The target is a ComEA family DNA-binding protein from Mycobacteriales.

Target sequence: DDGEQIGVGLAPVPGQPPVLGSSVAAGSTPAPKPPPGPGAAKAKPKTGDAVDLNTATVQELDALPGVGPVTAAAIVAWRQTNGRFTSVDQLADVEGIGPARLEKLRALVRV

Starting nanobody, numbered sequentially like the target: QVQLQESGGGLVQAGGSLRLSCAASGNIDRIFRAGWYRQAPGKERELVAGIGSYGTTKYADSVKGRFTISRDNAKNTVYLQMNSLKPEDTAVYYCAVTPNGGSYSPGEFQYWGQGTQVTVSS

Structure prediction before any mutation:
Amino acid sequence: DDGEQIGVGLAPVPGQPPVLGSSVAAGSTPAPKPPPGPGAAKAKPKTGDAVDLNTATVQELDALPGVGPVTAAAIVAWRQTNGRFTSVDQLADVEGIGPARLEKLRALVRV
Amino acid sequence: QVQLQESGGGLVQAGGSLRLSCAASGNIDRIFRAGWYRQAPGKERELVAGIGSYGTTKYADSVKGRFTISRDNAKNTVYLQMNSLKPEDTAVYYCAVTPNGGSYSPGEFQYWGQGTQVTVSS
């Protein structure tokens, strides 16, 4: 409606910056967007590219399928409390991870 | 089907100890998570302690330092050691297990014991 109706509506269309009064250089950007691929199956990383449970950040863990920010934080909290993961199976004790999710994660993580 | 047999409840003086046991029998593949819940009259059932497949434990704040949950996978049995008991620990205690639940929400538990009364007198 009014006030903050749009939030911070002063920005022009992002990525459309040609004419540049007091600010943006004439950085044009190419048209950018890959369309959101509908269900394009991305190859998951192979075992060598798997996410390391003992060094991964919450952000890296959050990117795993079925792992949101709460579960990612729980994985990090588990290793802080219990030391390091010595087996992928120990994800079973992390709240938010049941057996079905553990099986889906096995190919995507390592210790 | 799976049945849970609870034992170890009873009457005890404040400051005393009890050990609850919960033996699972029947056609159960495994205990993926187990917990002890309690319910006092007029109150909601609350998680007291939980334990995962690899021994990670969780405790209600009101019992930390006094209660210890453990499990013996060879016997499909879960234990709750209750020390330094207080009158406010008086409740019916329920064992719950799940072969597949990922959390300690009560809806994640497929099997429940009938409950055992614990009464702590002052």
């Amino acid at each position: 409606d009014d006030g903050e109706q749009i939030g911070v509506g002063l920005a022009p269309v992002p990525g459309q910056p040609p004419v540049l009064g007091s600010s943006v250089a004439a950085g044009s950007t190419p048209a950018p967007k890959p369309p959101p691929g509908p269900g394009a199956a991305k190859a998951k990383p192979k075992t060598g590219d798997a996410v390391d449970l003992n060094t991964a950040t919450v952000q890296e863990l959050d990117a795993l399928p079925g792992v949101g920010p709460v579960t990612a934080a729980a994985i990090v909290a588990w290793r802080q409390t219990n030391g390091r993961f010595t087996s992928v199976d120990q994800l079973a004790d992390v709240e938010g991870i049941g057996p079905a999710r553990l099986e889906k994660l096995r190919a995507l993580v390592r210790v | 089907q799976v049945q849970l047999q609870e034992s170890g409840g009873g009457l005890v003086q404040a400051g005393g100890s009890l050990r609850l046991s919960c033996a699972a029998s029947g056609n159960i593949d495994r205990i993926f998570r187990a917990g002890w819940y309690r319910q006092a009259p007029g109150k909601e059932r609350e998680l007291v302690a939980g334990i995962g497949s690899y021994g990670t434990t969780k405790y209600a704040d009101s019992v930390k330092g006094r209660f210890t949950i453990s499990r013996d996978n060879a016997k499909n049995t879960v234990y709750l050691q209750m020390n330094s008991l207080k009158p406010e620990d008086t409740a019916v205690y329920y064992c719950a297990v799940t072969p597949n639940g990922g959390s300690y929400s009560p809806g994640e538990f497929q099997y429940w014991g009938q409950g055992t009364q614990v009464t702590v007198s002052s």

Every structure and binding outcome here is predicted by computation, not measured in a laboratory.

## F32->I and G55->N

The binder's F32, in CDR1, rests against target A92, G98 and P99, while G55, in CDR2, makes a backbone hydrogen bond to target D93. What do F32->I and G55->N do together?

Result: The variant is far inferior by the score and cannot be placed reliably. Losing the ring or crowding the glycine's position could each be responsible.

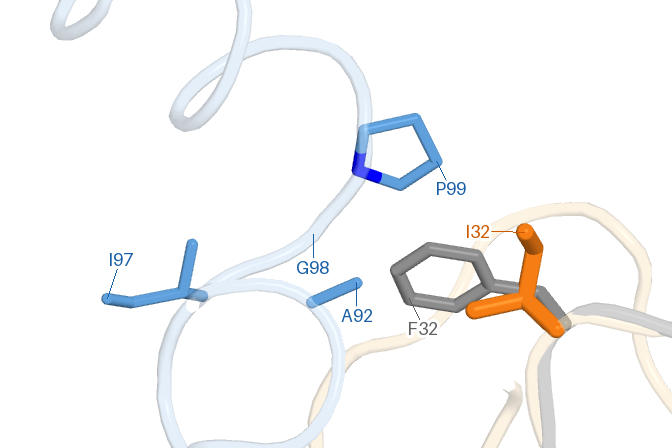
F32->I, overlaid on the earlier pose near target A92, G98 and P99, with the old side chain gray, the new orange and target residues blue. Dashes in these pictures mark polar contacts in a single prediction; the text goes by what most predictions agree on, which may be fewer bonds.

## S53->G and S103->G

The backbone of S53 in CDR2 bonds to target D93, and S103 in CDR3 touches target E95. How do S53->G and S103->G fare?

Result: By the score, the pair is far inferior. No dependable pose emerges, perhaps because the glycines loosen both loops.

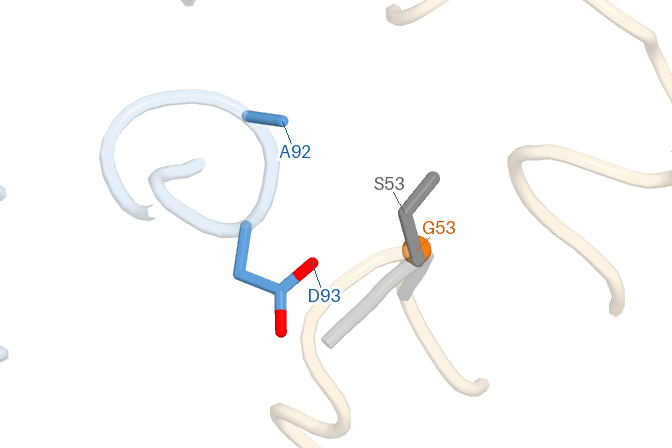
S53->G, overlaid on the earlier pose by target A92 and D93.

## S53->R and Y104->R

Binder S53 bonds to target D93, and Y104 in CDR3 lies against target E95, bonding through its backbone. Do S53->R and Y104->R suit these acidic neighbors?

Result: This variant scores as far inferior, with its placement uncertain. Opposite charge apparently does not guarantee a fit, though neither mutation is isolated.

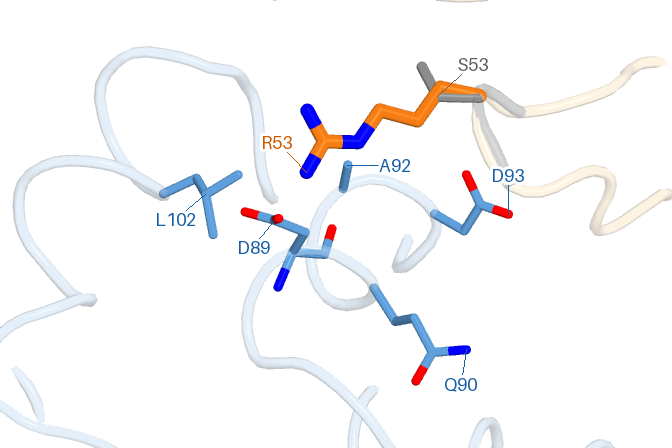
S53->R, overlaid on the earlier pose near target D89, A92 and D93.

## Y54->N

In CDR2, Y54 covers target D89, Q90, A92 and D93, with a backbone bond to D93. What follows from Y54->N?

Result: The score rates it far inferior, and no convincing pose remains. Asparagine is probably too small to cover this helical patch.

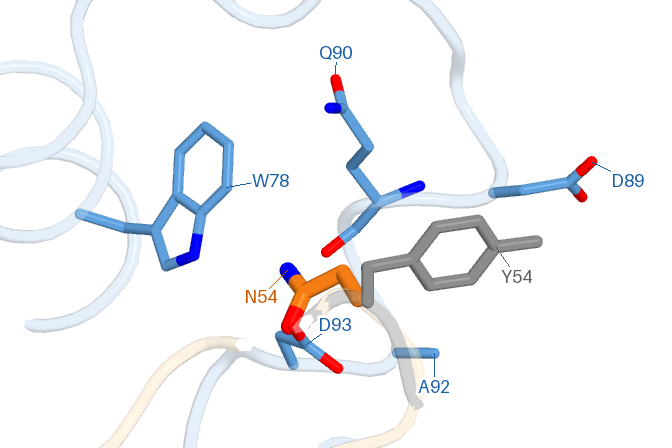
Y54->N, overlaid on the earlier pose by target D89, Q90, A92 and D93.

## N100->V

CDR3's N100 leans on target P99. How does the hydrophobic mutation N100->V compare?

Result: Valine is inferior by the score. The pose becomes uncertain, hinting that this loop position prefers a polar or unbranched residue.

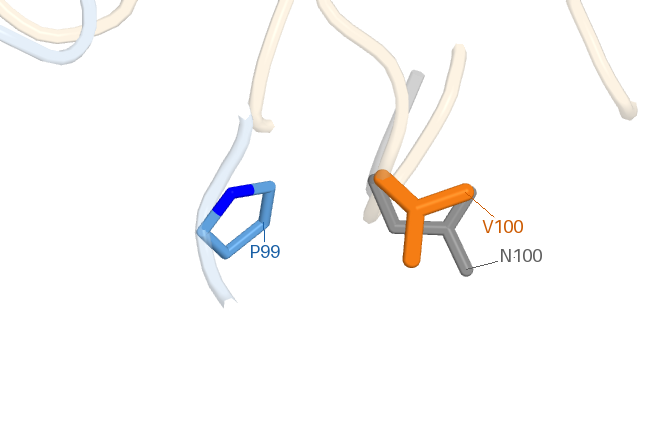
N100->V beside target P99.

## F32->Y and N100->D

Binder F32 meets target A92, G98 and P99, and N100 also touches P99. What happens with F32->Y and N100->D?

Result: Superior by the score, this variant becomes the running best. Both residues keep their contacts, and Y32 adds a hydrogen bond to the backbone of target I97. Its hydroxyl plausibly helps anchor the ring, but the credit cannot be divided between the mutations.

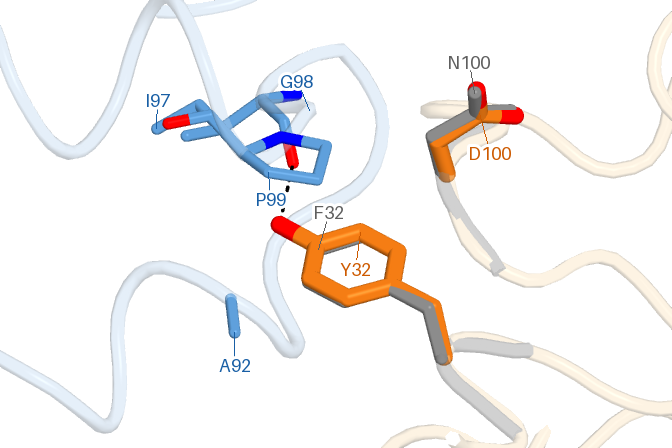
F32->Y and N100->D near target A92, I97, G98 and P99.

## Y54->R

Binder Y54 now lies over target D89, A92 and D93, keeping its backbone bond. Does Y54->R suit the aspartates?

Result: Arginine proves far inferior by the score, leaving no trustworthy pose. A flexible, charged chain seems a poor substitute for a flat ring.

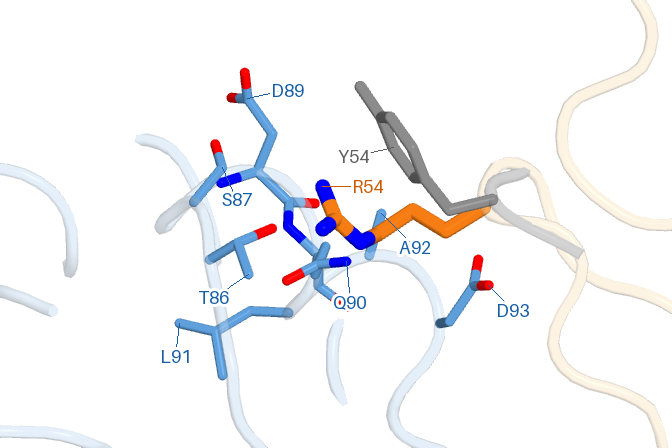
Y54->R, overlaid on the earlier pose near target D89, A92 and D93.

## S53->L

Binder S53 holds target D93 through its backbone alone. What does the bulkier S53->L do?

Result: The score is about level, so serine stays. Leucine keeps the bond and adds no contact, suggesting that the hydroxyl is dispensable.

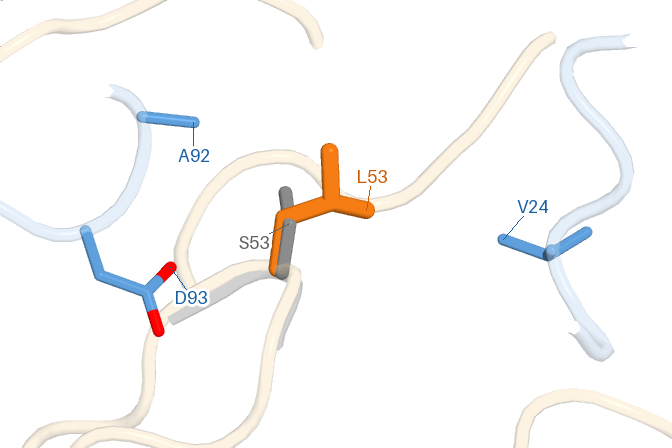
S53->L near target V24, A92 and D93, with the old binder overlaid on the new pose.

## S53->D

With binder S53 still bonded to target D93, what about S53->D?

Result: This mutation is far inferior by the score. The backbone bond survives, but binder Y54 no longer rests against D93. Repulsion between the aspartates is a likely cause.

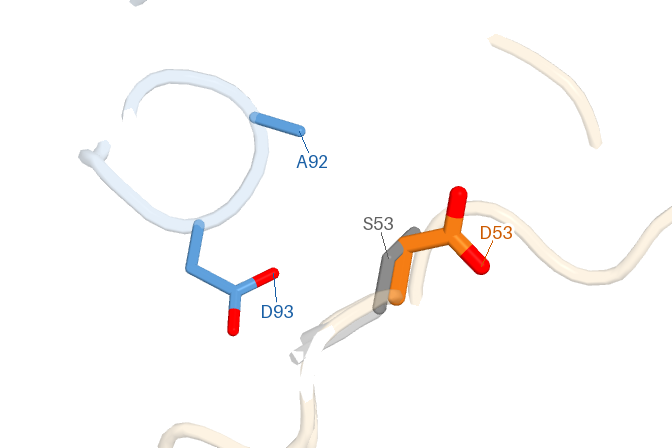
S53->D beside target A92 and D93.

## G52->A

G52 in CDR2 only grazes target D93. What does a methyl group, through G52->A, change?

Result: The variant is superior by the score and takes over as the running best. A52 sits against D93, probably filling a small gap and perhaps steadying the loop.

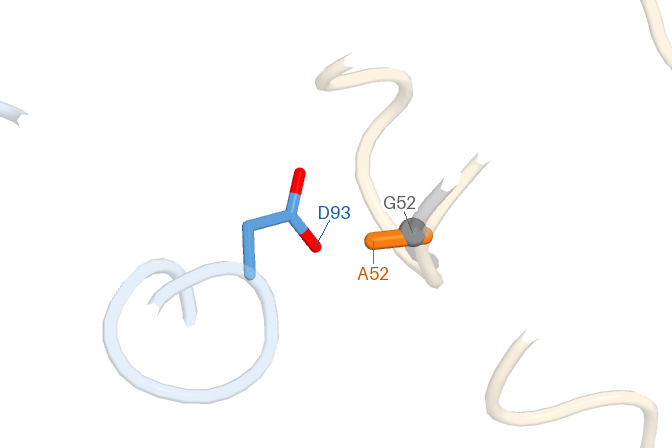
G52->A beside target D93.

## K58->R

CDR2's K58 forms a salt bridge with target E95. How does K58->R, which keeps the charge, compare?

Result: By the score, arginine is inferior. The salt bridge persists, so the contacts do not explain the drop.

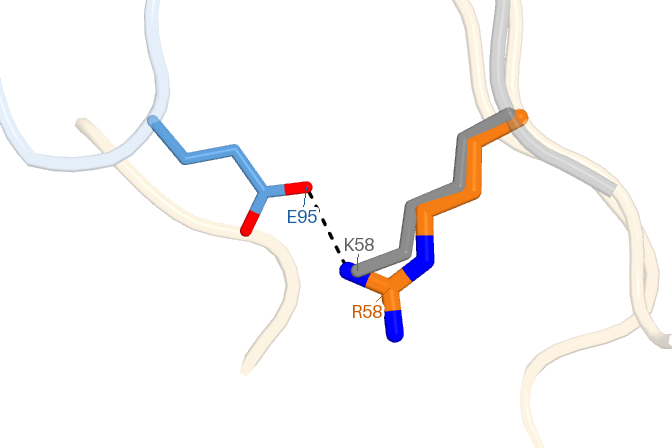
K58->R beside target E95.

## R33->P

R33 in CDR1 hydrogen-bonds to the backbone of target A92 and V94. What comes of R33->P?

Result: Proline scores as far inferior, without a credible pose. It cannot donate those bonds and may also distort the binder's backbone.

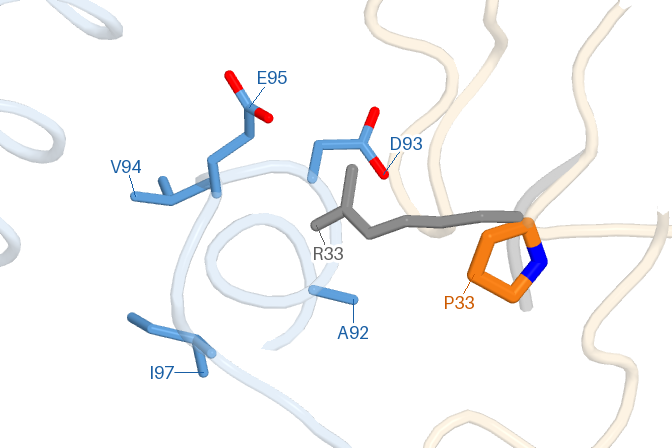
R33->P, overlaid on the earlier pose near target A92 and V94.

## S53->L beside A52

Binder S53, with its backbone bond to target D93, now has alanine as a neighbor. How does S53->L fare here?

Result: The score finds it superior, making this the running best. L53 keeps the bond and reaches target A92, although binder R30 loses touch with target P99. A52 may position the leucine for this hydrophobic contact, which would explain why the same mutation was neutral before.

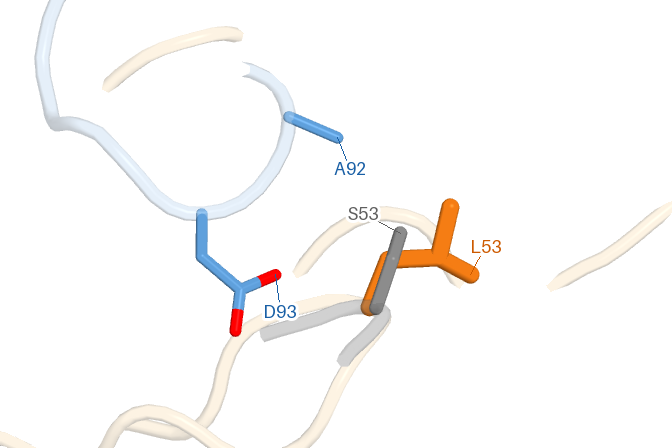
S53->L near target A92 and D93.

## G55->A and Y104->F

Binder G55 bonds to target D93 through its backbone, and Y104 rests on target E95. What do G55->A and Y104->F bring?

Result: Together they are inferior by the score. A55 keeps its bond, while F104 trades snug contact with E95 for a backbone bond. Either the added methyl or the missing hydroxyl could be the cost.

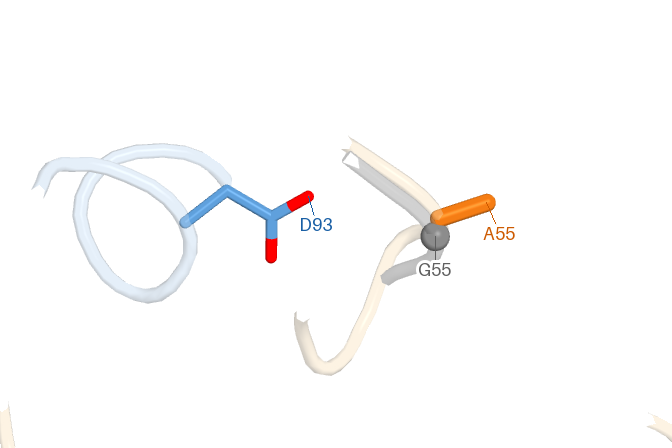
G55->A beside target D93.

## K58->G

Binder K58 pairs with target E95. What if K58->G removes the side chain?

Result: The score marks this variant as inferior. G58 makes no lasting target contact, and binder Y104 slips off E95, suggesting that lysine helps organize this patch.

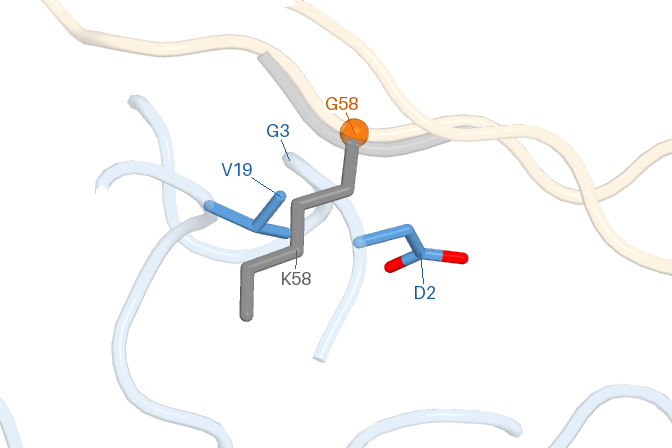
K58->G with target D2, G3 and V19, the old binder overlaid on the new pose.

## Y32->W

Binder Y32 touches target A92, G98 and P99 and bonds to the I97 backbone. How does the larger ring of Y32->W do?

Result: The two are roughly equal by the score, and tyrosine stays. W32 keeps those interactions and reaches target L102, while binder R33 gains a bond to the I97 backbone. Extra contacts need not strengthen predicted binding.

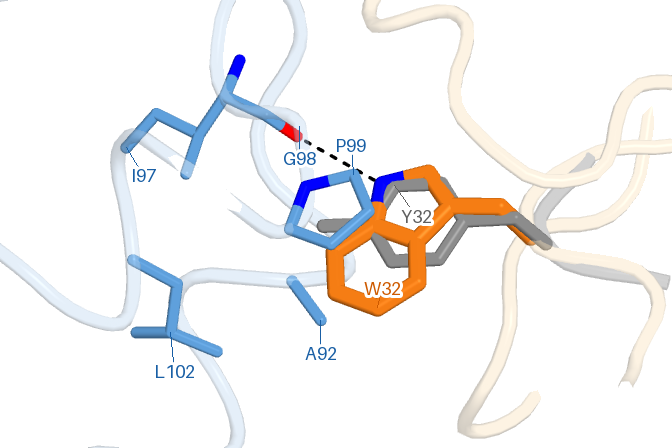
Y32->W among target A92, I97, G98, P99 and L102.

## Y54->V

Binder Y54 spans target D89, A92 and D93, with a backbone bond to D93. Where does Y54->V lead?

Result: Valine is far inferior by the score and yields no reliable pose. With asparagine and arginine faring similarly, the broad ring appears to be what matters.

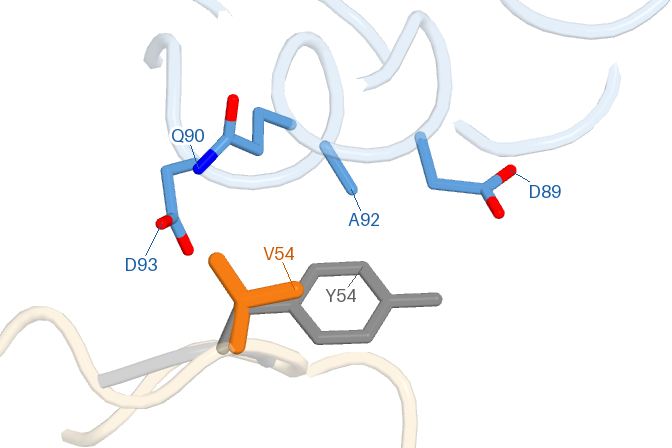
Y54->V near target D89, Q90, A92 and D93.

## Y104->H

Binder Y104 lies against target E95. What does a smaller, polar ring do in Y104->H?

Result: Histidine comes out inferior by the score. It still touches E95 and adds backbone and side-chain hydrogen bonds to it, while binder R33 gains a bond to the target's I97 backbone. These contacts leave the decline unexplained.

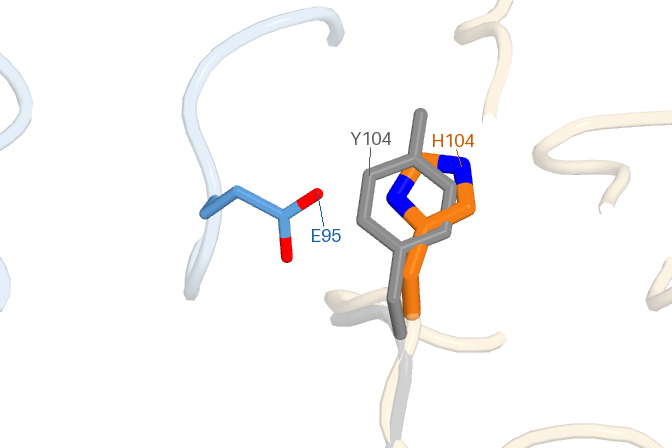
Y104->H beside target E95, with the old binder overlaid on the new pose.

## S103->T

Binder S103 touches target E95. Does the extra methyl of S103->T matter?

Result: The score is essentially unchanged, and serine stays. T103 keeps the contact, so either small hydroxyl side chain seems to fit.

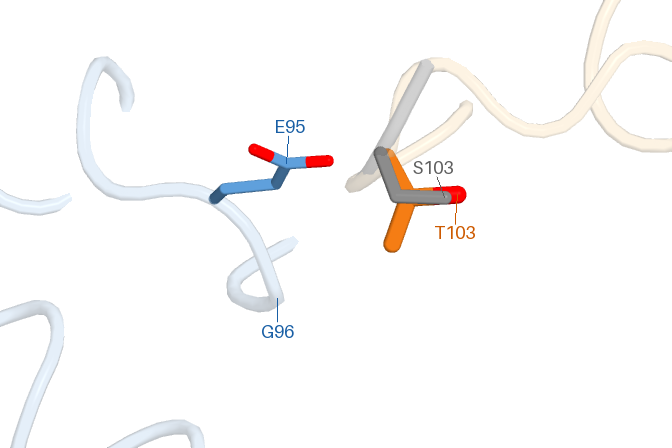
S103->T near target E95 and G96.

## What this target wants

The best design carries F32->Y, G52->A, S53->L and N100->D. It is far superior to the start by the score, with a confidently predicted interface.

Its sequence: QVQLQESGGGLVQAGGSLRLSCAASGNIDRIYRAGWYRQAPGKERELVAGIALYGTTKYADSVKGRFTISRDNAKNTVYLQMNSLKPEDTAVYYCAVTPDGGSYSPGEFQYWGQGTQVTVSS

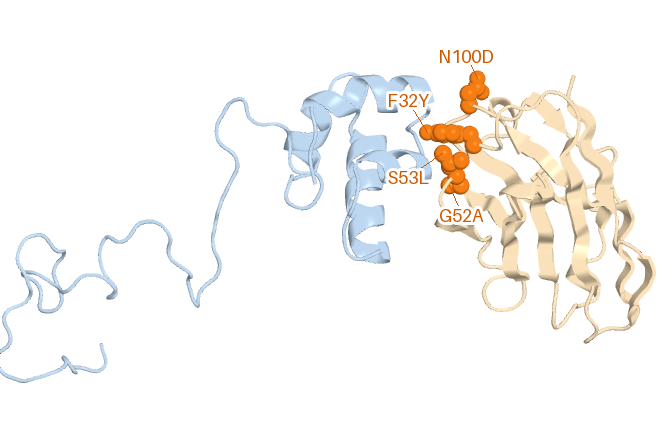
The final complex, with the target pale blue, the binder pale orange and the changed side chains as orange spheres.

The predictions favor a CDR2 fitted closely around target D93. Binder residues 53 to 56 bond to it through their backbones, and T56 also hydrogen-bonds to target W78. This loop does best with alanine at 52, leucine beside it at 53 and tyrosine at 54. Glycine is the safest choice at 55, though it was only changed in pairs.

In CDR1, the predictions favor tyrosine or tryptophan at 32, against target A92, G98 and P99, and arginine at 33 to bond with the target's backbone. Target E95 is best met by the binder's lysine at 58, serine or threonine at 103 and tyrosine at 104. Binder G102 adds a backbone bond to target G96, and D100, introduced alongside Y32, sits against target P99.

The predictions argue most strongly against losing the ring at 54, an acid at 53 and proline at 33, and also against valine at 100, arginine or glycine at 58 and histidine at 104. Opposite charges and added hydrogen bonds do not by themselves improve predicted binding, and a mutation that is neutral in one design may help once its neighbor changes.